# Substitutions in a nanobody against a YCII-related domain

The target is a YCII-related domain-containing protein from Solirubrobacterales.

Target sequence: MPSFLFSFRAPRDYAPTADTRADWNGFFQGLSPHLEDIGNPIFSRQSVGETGGATVLGGYTLINAGSLEEARELAAGCPLVTRGGGVEIGEITPLSEMPGATRAGSQTTTA

Starting nanobody, numbered sequentially along the chain: QVQLQESGGGLVQAGGSLRLSCAASGNISGVNNYGWYRQAPGKEREFVAAINSFDLTVYADSVKGRFTISRDNAKNTVYLQMNSLKPEDTAVYYCASGRKRYWGQGTQVTVSS

Predicted starting complex, target first:
């Protein structure tokens, strides 16, 4: 089953509260059949290169789902969506499926 | 390298309780979240509960309200308190961490009717 990264994007002034903790608990409980890694909040961050925007990296979770659309539907309940943030969703591509990939740590050659 | 060791399994009557422990040792400074999984004979390993570095907890629907995951950071130990046990809870219980990179060897829980 495909794996997806949920990258939680928080507004720069986001601060956890008792109310937000309850919302996060409910969100993660709804993810329980899909959790690969419950993940963790991220409070310390730095950037190299172009990573700009109004939001910052606030945490991550890994999930399994049948498709990117299902993953998006699962992310829709994230507490950040109504608080000026959101979820950036990436489908994780196994190395064996990369274009030009070869097995056992071989170099990847572009066409 | 991280080692995980489960303990606390055993034979218990239906309706009874057990508390499982998972002791973590080794280079654990980068290990921030833990999960409990179980596997019954002839079935796939299934998720039971997880806890992260902020004490956010999640449970499988089949155990919610009966099981509680917790941790004691001073002892580097994660617990699974299992109450109101049912024969369907019979399985080998595994502790995992590091995005399921590290697994214990498992502890048997048998619930008789």
């Amino acid at each position: 089953m495909p794996s997806f990264l949920f990258s939680f994007r928080a507004p720069r002034d986001y601060a956890p509260t008792a109310d937000t903790r309850a919302d996060w608990n409910g969100f993660f409980q709804g993810l329980s059949p899909h959790l690969e890694d419950i993940g963790n909040p991220i409070f310390s961050r730095q950037s190299v290169g172009e990573t700009g925007g109004a939001t910052v990296l606030g945490g991550y979770t890994l999930i399994n789902a049948g498709s990117l659309e299902e993953a998006r539907e699962l992310a829709a309940g994230c507490p950040l969506v109504t608080r000026g943030g959101g979820v950036e969703i990436g489908e994780i591509t196994p190395l064996s499926e990369m274009p030009g990939a070869t097995r056992a740590g071989s170099q990847t050659t572009t066409a | 390298q991280v080692q995980l060791q489960e303990s606390g399994g055993g034979l218990v009557q239906a309706g009874g309780s057990l508390r499982l422990s998972c002791a973590a040792s080794g280079n654990i400074s980068g290990v921030n979240n833990y999960g409990w999984y179980r596997q019954a004979p002839g079935k796939e390993r299934e998720f039971v509960a997880a806890i992260n570095s902020f004490d956010l907890t999640v449970y499988a629907d089949s155990v919610k309200g009966r099981f509680t995951i917790s941790r004691d950071n001073a002892k580097n130990t994660v617990y699974l308190q299992m109450n109101s046990l049912k024969p369907e809870d019979t399985a080998v219980y595994y502790c995992a961490s590091g995005r399921k990179r590290y697994w214990g060897q498992g502890t048997q829980v048998t619930v008789s009717s």

All structures and effects described here come from prediction rather than measurement, and real binding may differ.

## N52->R

Given N52->R in CDR2, the mutant is expected to bind less well than the starting design, our first template. The binder's N52 hydrogen bonds to the backbone of target G39. Arginine may be too long for this close approach, but the mutant cannot be placed reliably on the target. The template stays.

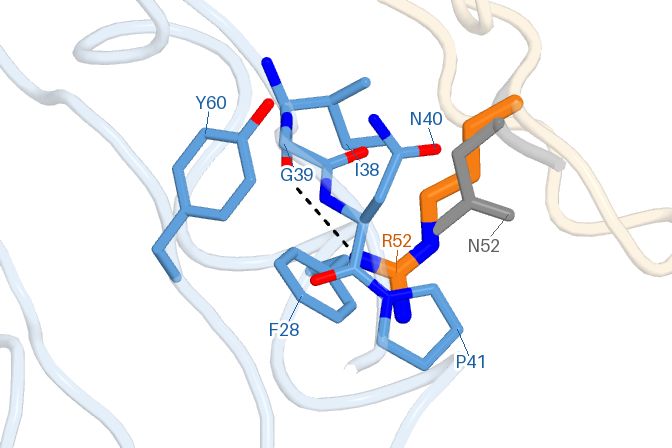
N52->R near target G39 and N40, with the old side chain gray, the new one orange and target residues blue. These views use one predicted model apiece and draw its polar contacts as dashes; the description keeps to bonds found in a majority of the models.

## N33->G/Y59->T

If N33->G/Y59->T is applied, predicted binding falls sharply. In CDR1, N33 hydrogen bonds to target D37 and rests against I38, while Y59 in CDR2 makes a backbone hydrogen bond to target Q29. Glycine removes the side chain at 33, but with no dependable model of the complex, neither substitution can be singled out. Both are dropped.

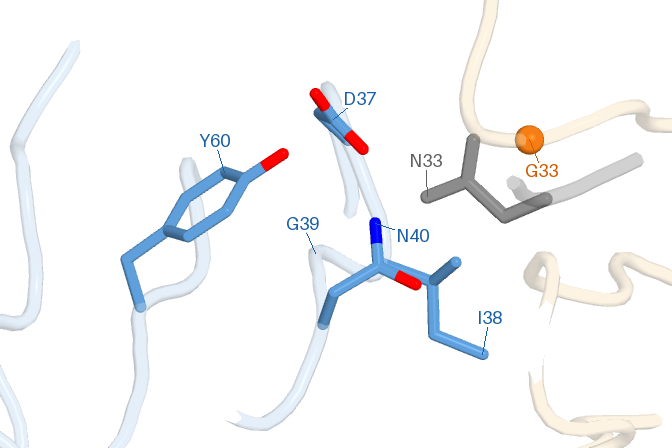
N33->G near target D37, I38 and G39.

## K100->Y

The K100->Y mutant's predicted affinity is about unchanged. Lysine and tyrosine at this CDR3 position both lie against target E36, which suggests that a positive charge here contributes little despite the acidic neighbor. The template keeps lysine.

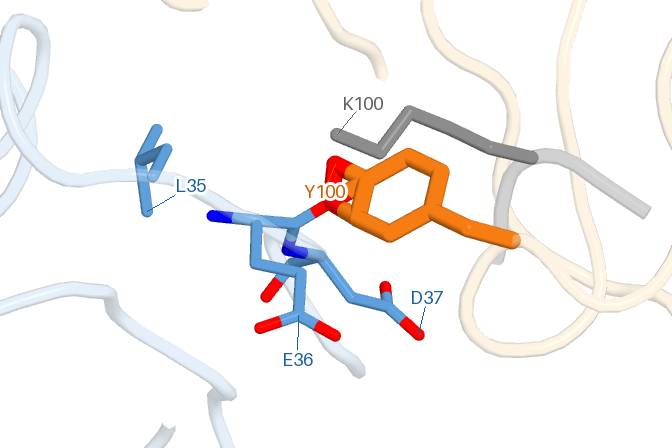
K100->Y near target L35, E36 and D37.

## N32->Q/N52->Y

With N32->Q/N52->Y, the binder is predicted to underperform the template by a wide margin. N32 in CDR1 only grazes target N40, whereas N52 bonds to the target's G39 backbone. A second bulky replacement at 52 again suggests crowding, although the mutant's placement is uncertain and Q32 may share the blame. Neither is kept.

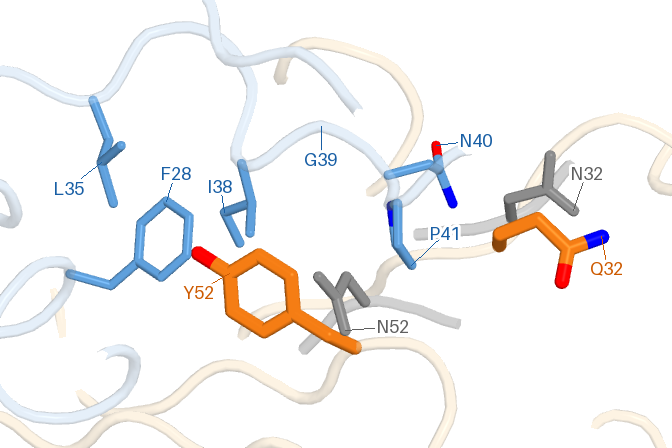
N32->Q/N52->Y near target I38, G39, N40 and P41.

## L56->Y

In the prediction, L56->Y looks like an improvement. This CDR2 leucine touches target N25, F28 and I38, while tyrosine lies against R21, W24 and F28 on the target helix. Its ring plausibly suits those aromatic neighbors, and the binder's T57 also gains a backbone hydrogen bond to target N25. This mutant becomes the template.

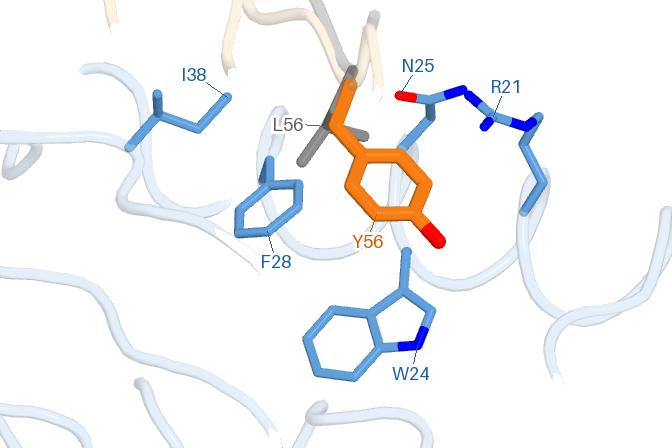
L56->Y near target R21, W24, N25, F28 and I38.

## Y56->V/Y59->A

Given Y56->V/Y59->A, the mutant is expected to roughly equal the template. Valine keeps target W24 and F28 but loses R21, and alanine keeps the backbone bond to target Q29 but loses that to S32. The binder's A50 and N52 settle against target I38, perhaps compensating. Tyrosine is thus dispensable at both positions in this combination, but the template is unchanged.

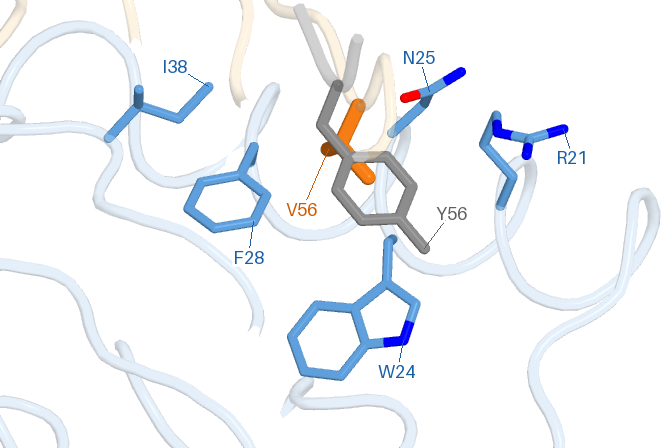
Y56->V near target R21, W24 and F28.

## F54->A

If F54->A is applied, predicted binding stays flat. This CDR2 phenylalanine touches target P16, R21, P41 and F43. Alanine retains only the P41 contact and a backbone hydrogen bond to R21, so the ring seems to contribute less than its reach suggests. F54 stays in the template.

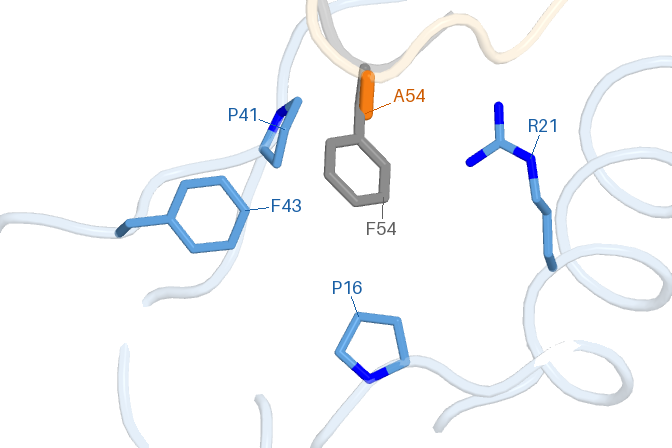
F54->A near target P16, R21, P41 and F43.

## T57->H

The T57->H mutant's predicted affinity increases. Histidine preserves this CDR2 position's backbone hydrogen bond to target N25 and also packs against that residue. A flat, polar ring is a reasonable partner for an amide and may account for the gain. H57 joins Y56 in the template.

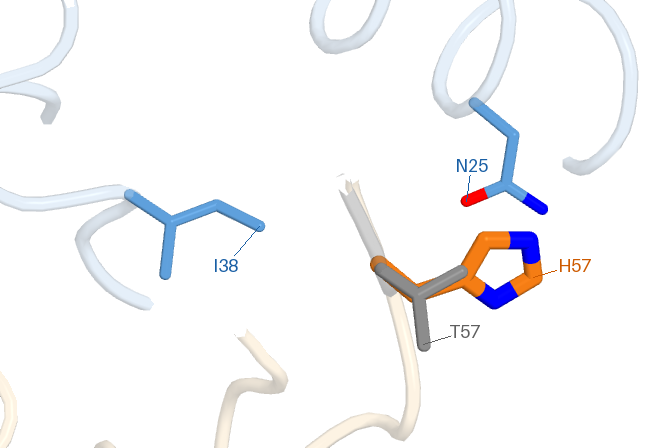
T57->H near target N25 and I38.

## Y56->R/G98->L

With Y56->R/G98->L, the binder is predicted to fall far behind the template. Arginine loses target R21 and W24, touching F28 and I38 instead. In CDR3, leucine reaches target D37, where glycine had no stable contact. A positive charge near target R21 and a hydrophobic group beside an aspartate could each be costly. Both are discarded.

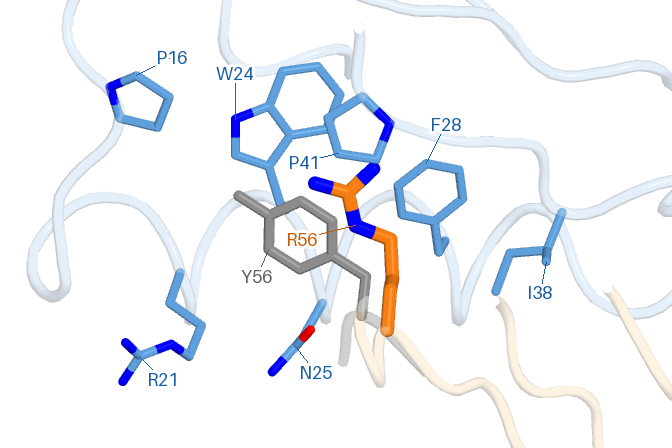
Y56->R near target R21, W24, F28 and I38.

## N33->S/F54->A

The N33->S/F54->A mutant looks like a step backward in the prediction. Serine still hydrogen bonds to target D37 but loses asparagine's contacts with I38, G39 and N40. Alanine again gives up the ring contacts at 54. Since F54->A alone is neutral on the previous template, the shorter side chain at 33 is the likelier cause. The pair is dropped.

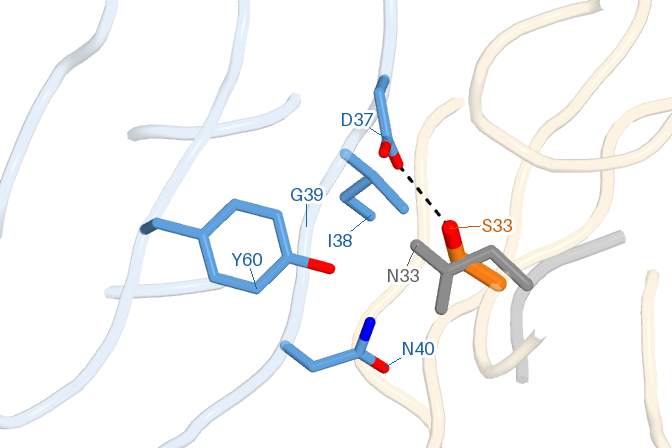
N33->S near target D37, I38, G39 and N40.

## H57->Q/R99->H

Given H57->Q/R99->H, the mutant is expected to fall short of the template. Glutamine loses the backbone bond to target N25 and only brushes it, while histidine at 99 in CDR3 scarcely reaches target D37, which arginine lay against. Either loss could matter, and neither substitution is retained.

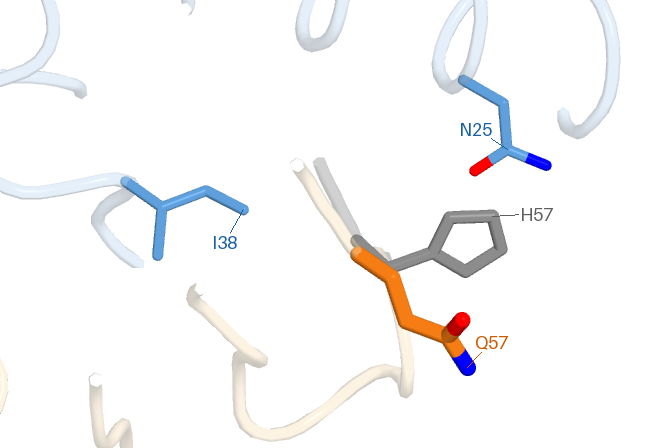
H57->Q near target N25 and I38.

## V58->L

If V58->L is applied, predicted binding goes down. This CDR2 valine sits among target F28, Q29, S32 and L35, and leucine keeps them all while adding I38. The contacts do not explain the decline, though the site may prefer valine's compact shape. Valine stays.

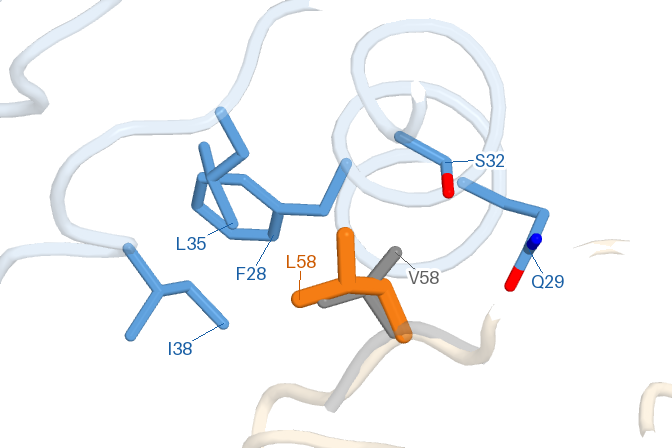
V58->L near target F28, Q29, S32, L35 and I38.

## Y56->F

The Y56->F mutant's predicted affinity decreases. Phenylalanine meets the same target residues as tyrosine: R21, W24 and F28. The hydroxyl appears to help when a ring occupies this site, although no hydrogen bond shows why, and the earlier V56 double mutant manages without it. Tyrosine remains.

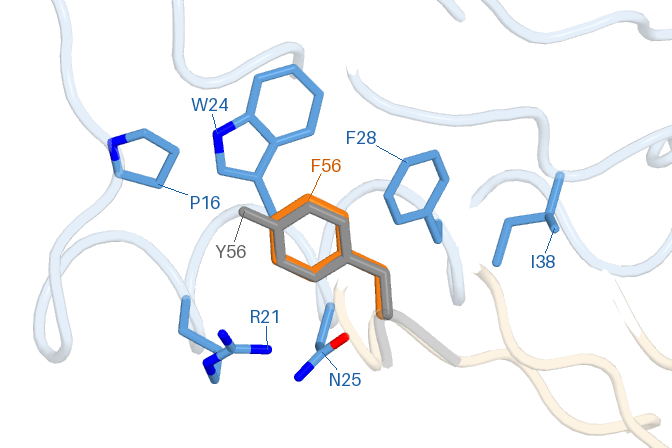
Y56->F near target R21, W24 and F28.

## A50->F

With A50->F, the binder is predicted to underperform the template. This CDR2 alanine lightly touches target I38, whereas phenylalanine presses against both L35 and I38. The chemistry matches, so the difficulty may be a lack of room. Alanine is kept.

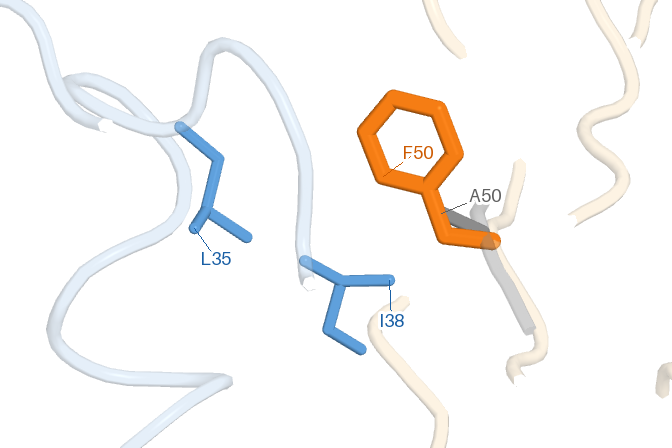
A50->F near target L35 and I38.

## F54->P

In the prediction, F54->P looks like a large step backward. Proline keeps the backbone bond to target R21 and the contact with P41, just as the tolerated alanine does. Losing the aromatic ring is therefore an insufficient explanation, and proline's constrained backbone may strain the loop. The template stands.

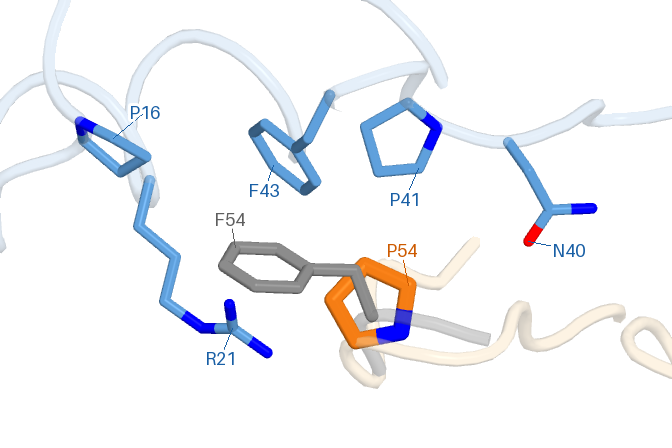
F54->P near target P16, R21, P41 and F43.

## F54->D

Given F54->D, the mutant is expected to fall far short of the template. Aspartate forms a salt bridge with target R21, but loses P16 and F43, and the binder's N33 and N52 lose hydrogen bonds to target N40 and G39, respectively. Placing a charge beside the nonpolar target P41 may cost more than the bridge returns. F54 is retained.

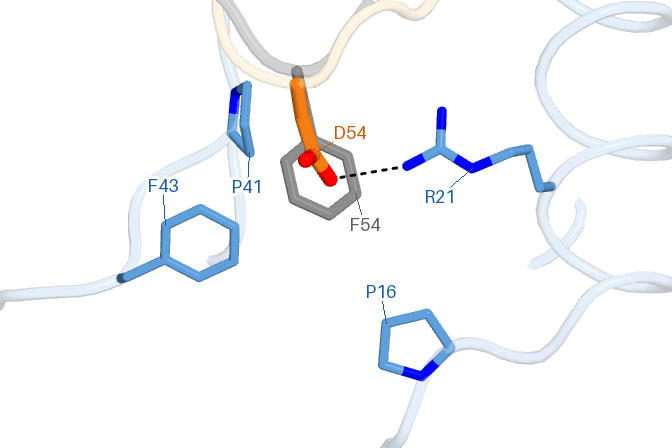
F54->D near target P16, R21, P41 and F43.

## N33->R/R99->G

If N33->R/R99->G is applied, predicted binding goes up. Arginine at 33 stays against target I38 and G39, and trades asparagine's hydrogen bonds for a salt bridge with D37 and a hydrogen bond to Y60. Glycine at 99 largely withdraws from target D37, and the binder's N52 loses its bond to G39. D37 may be better served by an arginine from CDR1 than from CDR3, though neither substitution is tested alone. Both enter the template.

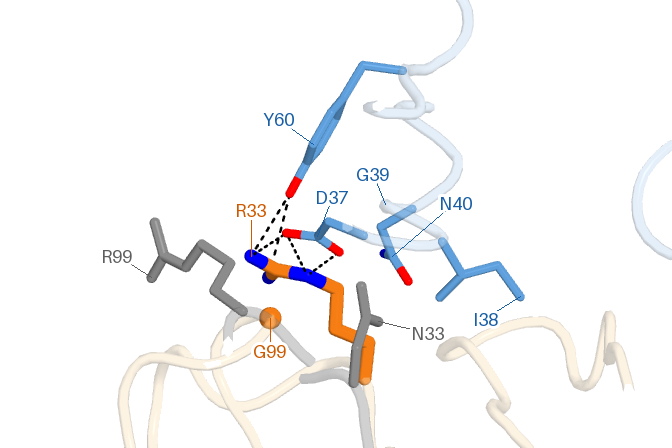
N33->R/R99->G near target D37, I38, G39 and Y60.

## S53->F/Y59->I

The S53->F/Y59->I mutant's predicted affinity drops steeply. Serine 53 in CDR2 hydrogen bonds to target N40 through both backbone and side chain, and phenylalanine keeps only the backbone bond. Isoleucine at 59 retains the bond to target Q29 but loses that to S32. The missing serine hydroxyl is a plausible cause, but the effects cannot be separated. Both are dropped.

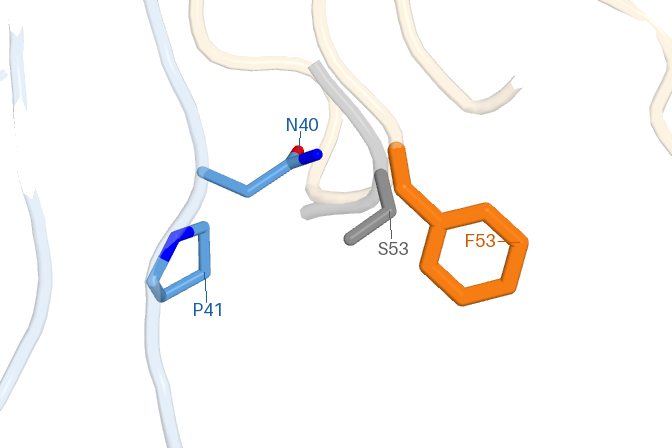
S53->F near target N40 and P41.

## A50->K

With A50->K, the binder is predicted to underperform the template. Lysine gives up alanine's contact with target I38 for a hydrogen bond to the L35 backbone, and the binder's framework F47 loses touch with L35. Together with A50->F, this suggests that large side chains fit poorly here. The template keeps alanine.

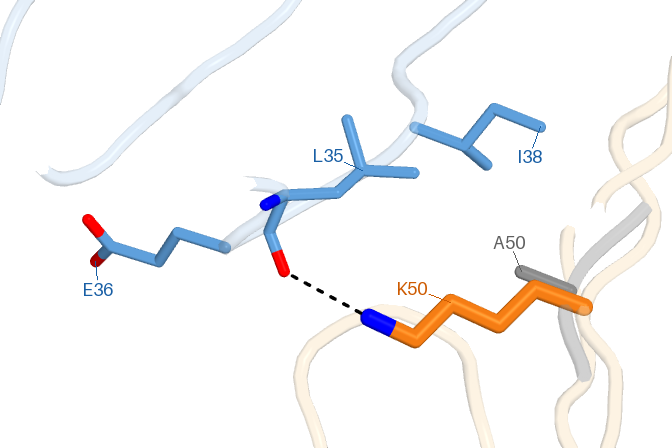
A50->K near target L35, E36 and I38.

## The final design

The best design carries N33->R/L56->Y/T57->H/R99->G. It is predicted to bind far better than the starting nanobody, and its interface is modelled with confidence.

Final sequence: QVQLQESGGGLVQAGGSLRLSCAASGNISGVNRYGWYRQAPGKEREFVAAINSFDYHVYADSVKGRFTISRDNAKNTVYLQMNSLKPEDTAVYYCASGGKRYWGQGTQVTVSS

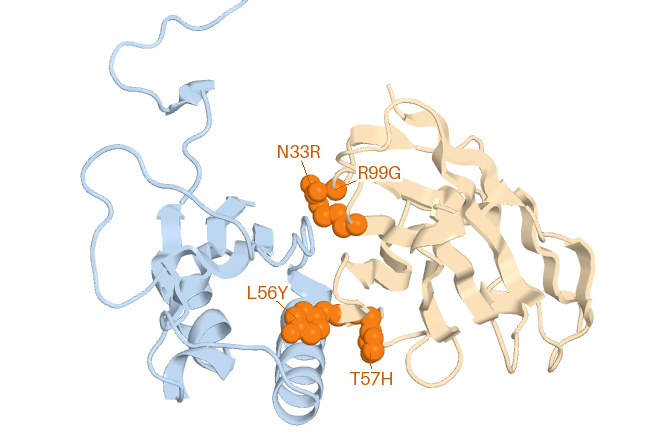
The whole final complex, with the target pale blue, the binder pale orange and side chains that differ from the start as orange spheres.

## What this target wants from a binder

The predictions favor an interface carried mainly by CDR2. Against the target helix, they favor tyrosine at binder position 56, beside target R21, W24 and F28, histidine at 57, beside N25, and a compact valine at 58, among F28, Q29, S32, L35 and I38. Binder Y59 adds backbone hydrogen bonds to target Q29 and S32.

Along the target loop from D37 to P41, they favor arginine at binder position 33, tested together with glycine at 99, to pair with target D37 and reach Y60. Small side chains appear to suit the nearby binder positions: alanine at 50, asparagine at 52 and a hydrogen-bonding serine at 53. Position 54 accepts phenylalanine or alanine.

The predictions disfavor bulk at binder positions 50 and 52, leucine at 58, phenylalanine at 56, and proline or aspartate at 54. Shortening 33, or placing arginine at 56 or phenylalanine at 53, also looks unfavorable, though that evidence comes from double mutants. An added contact, even a salt bridge, does not by itself ensure better predicted binding.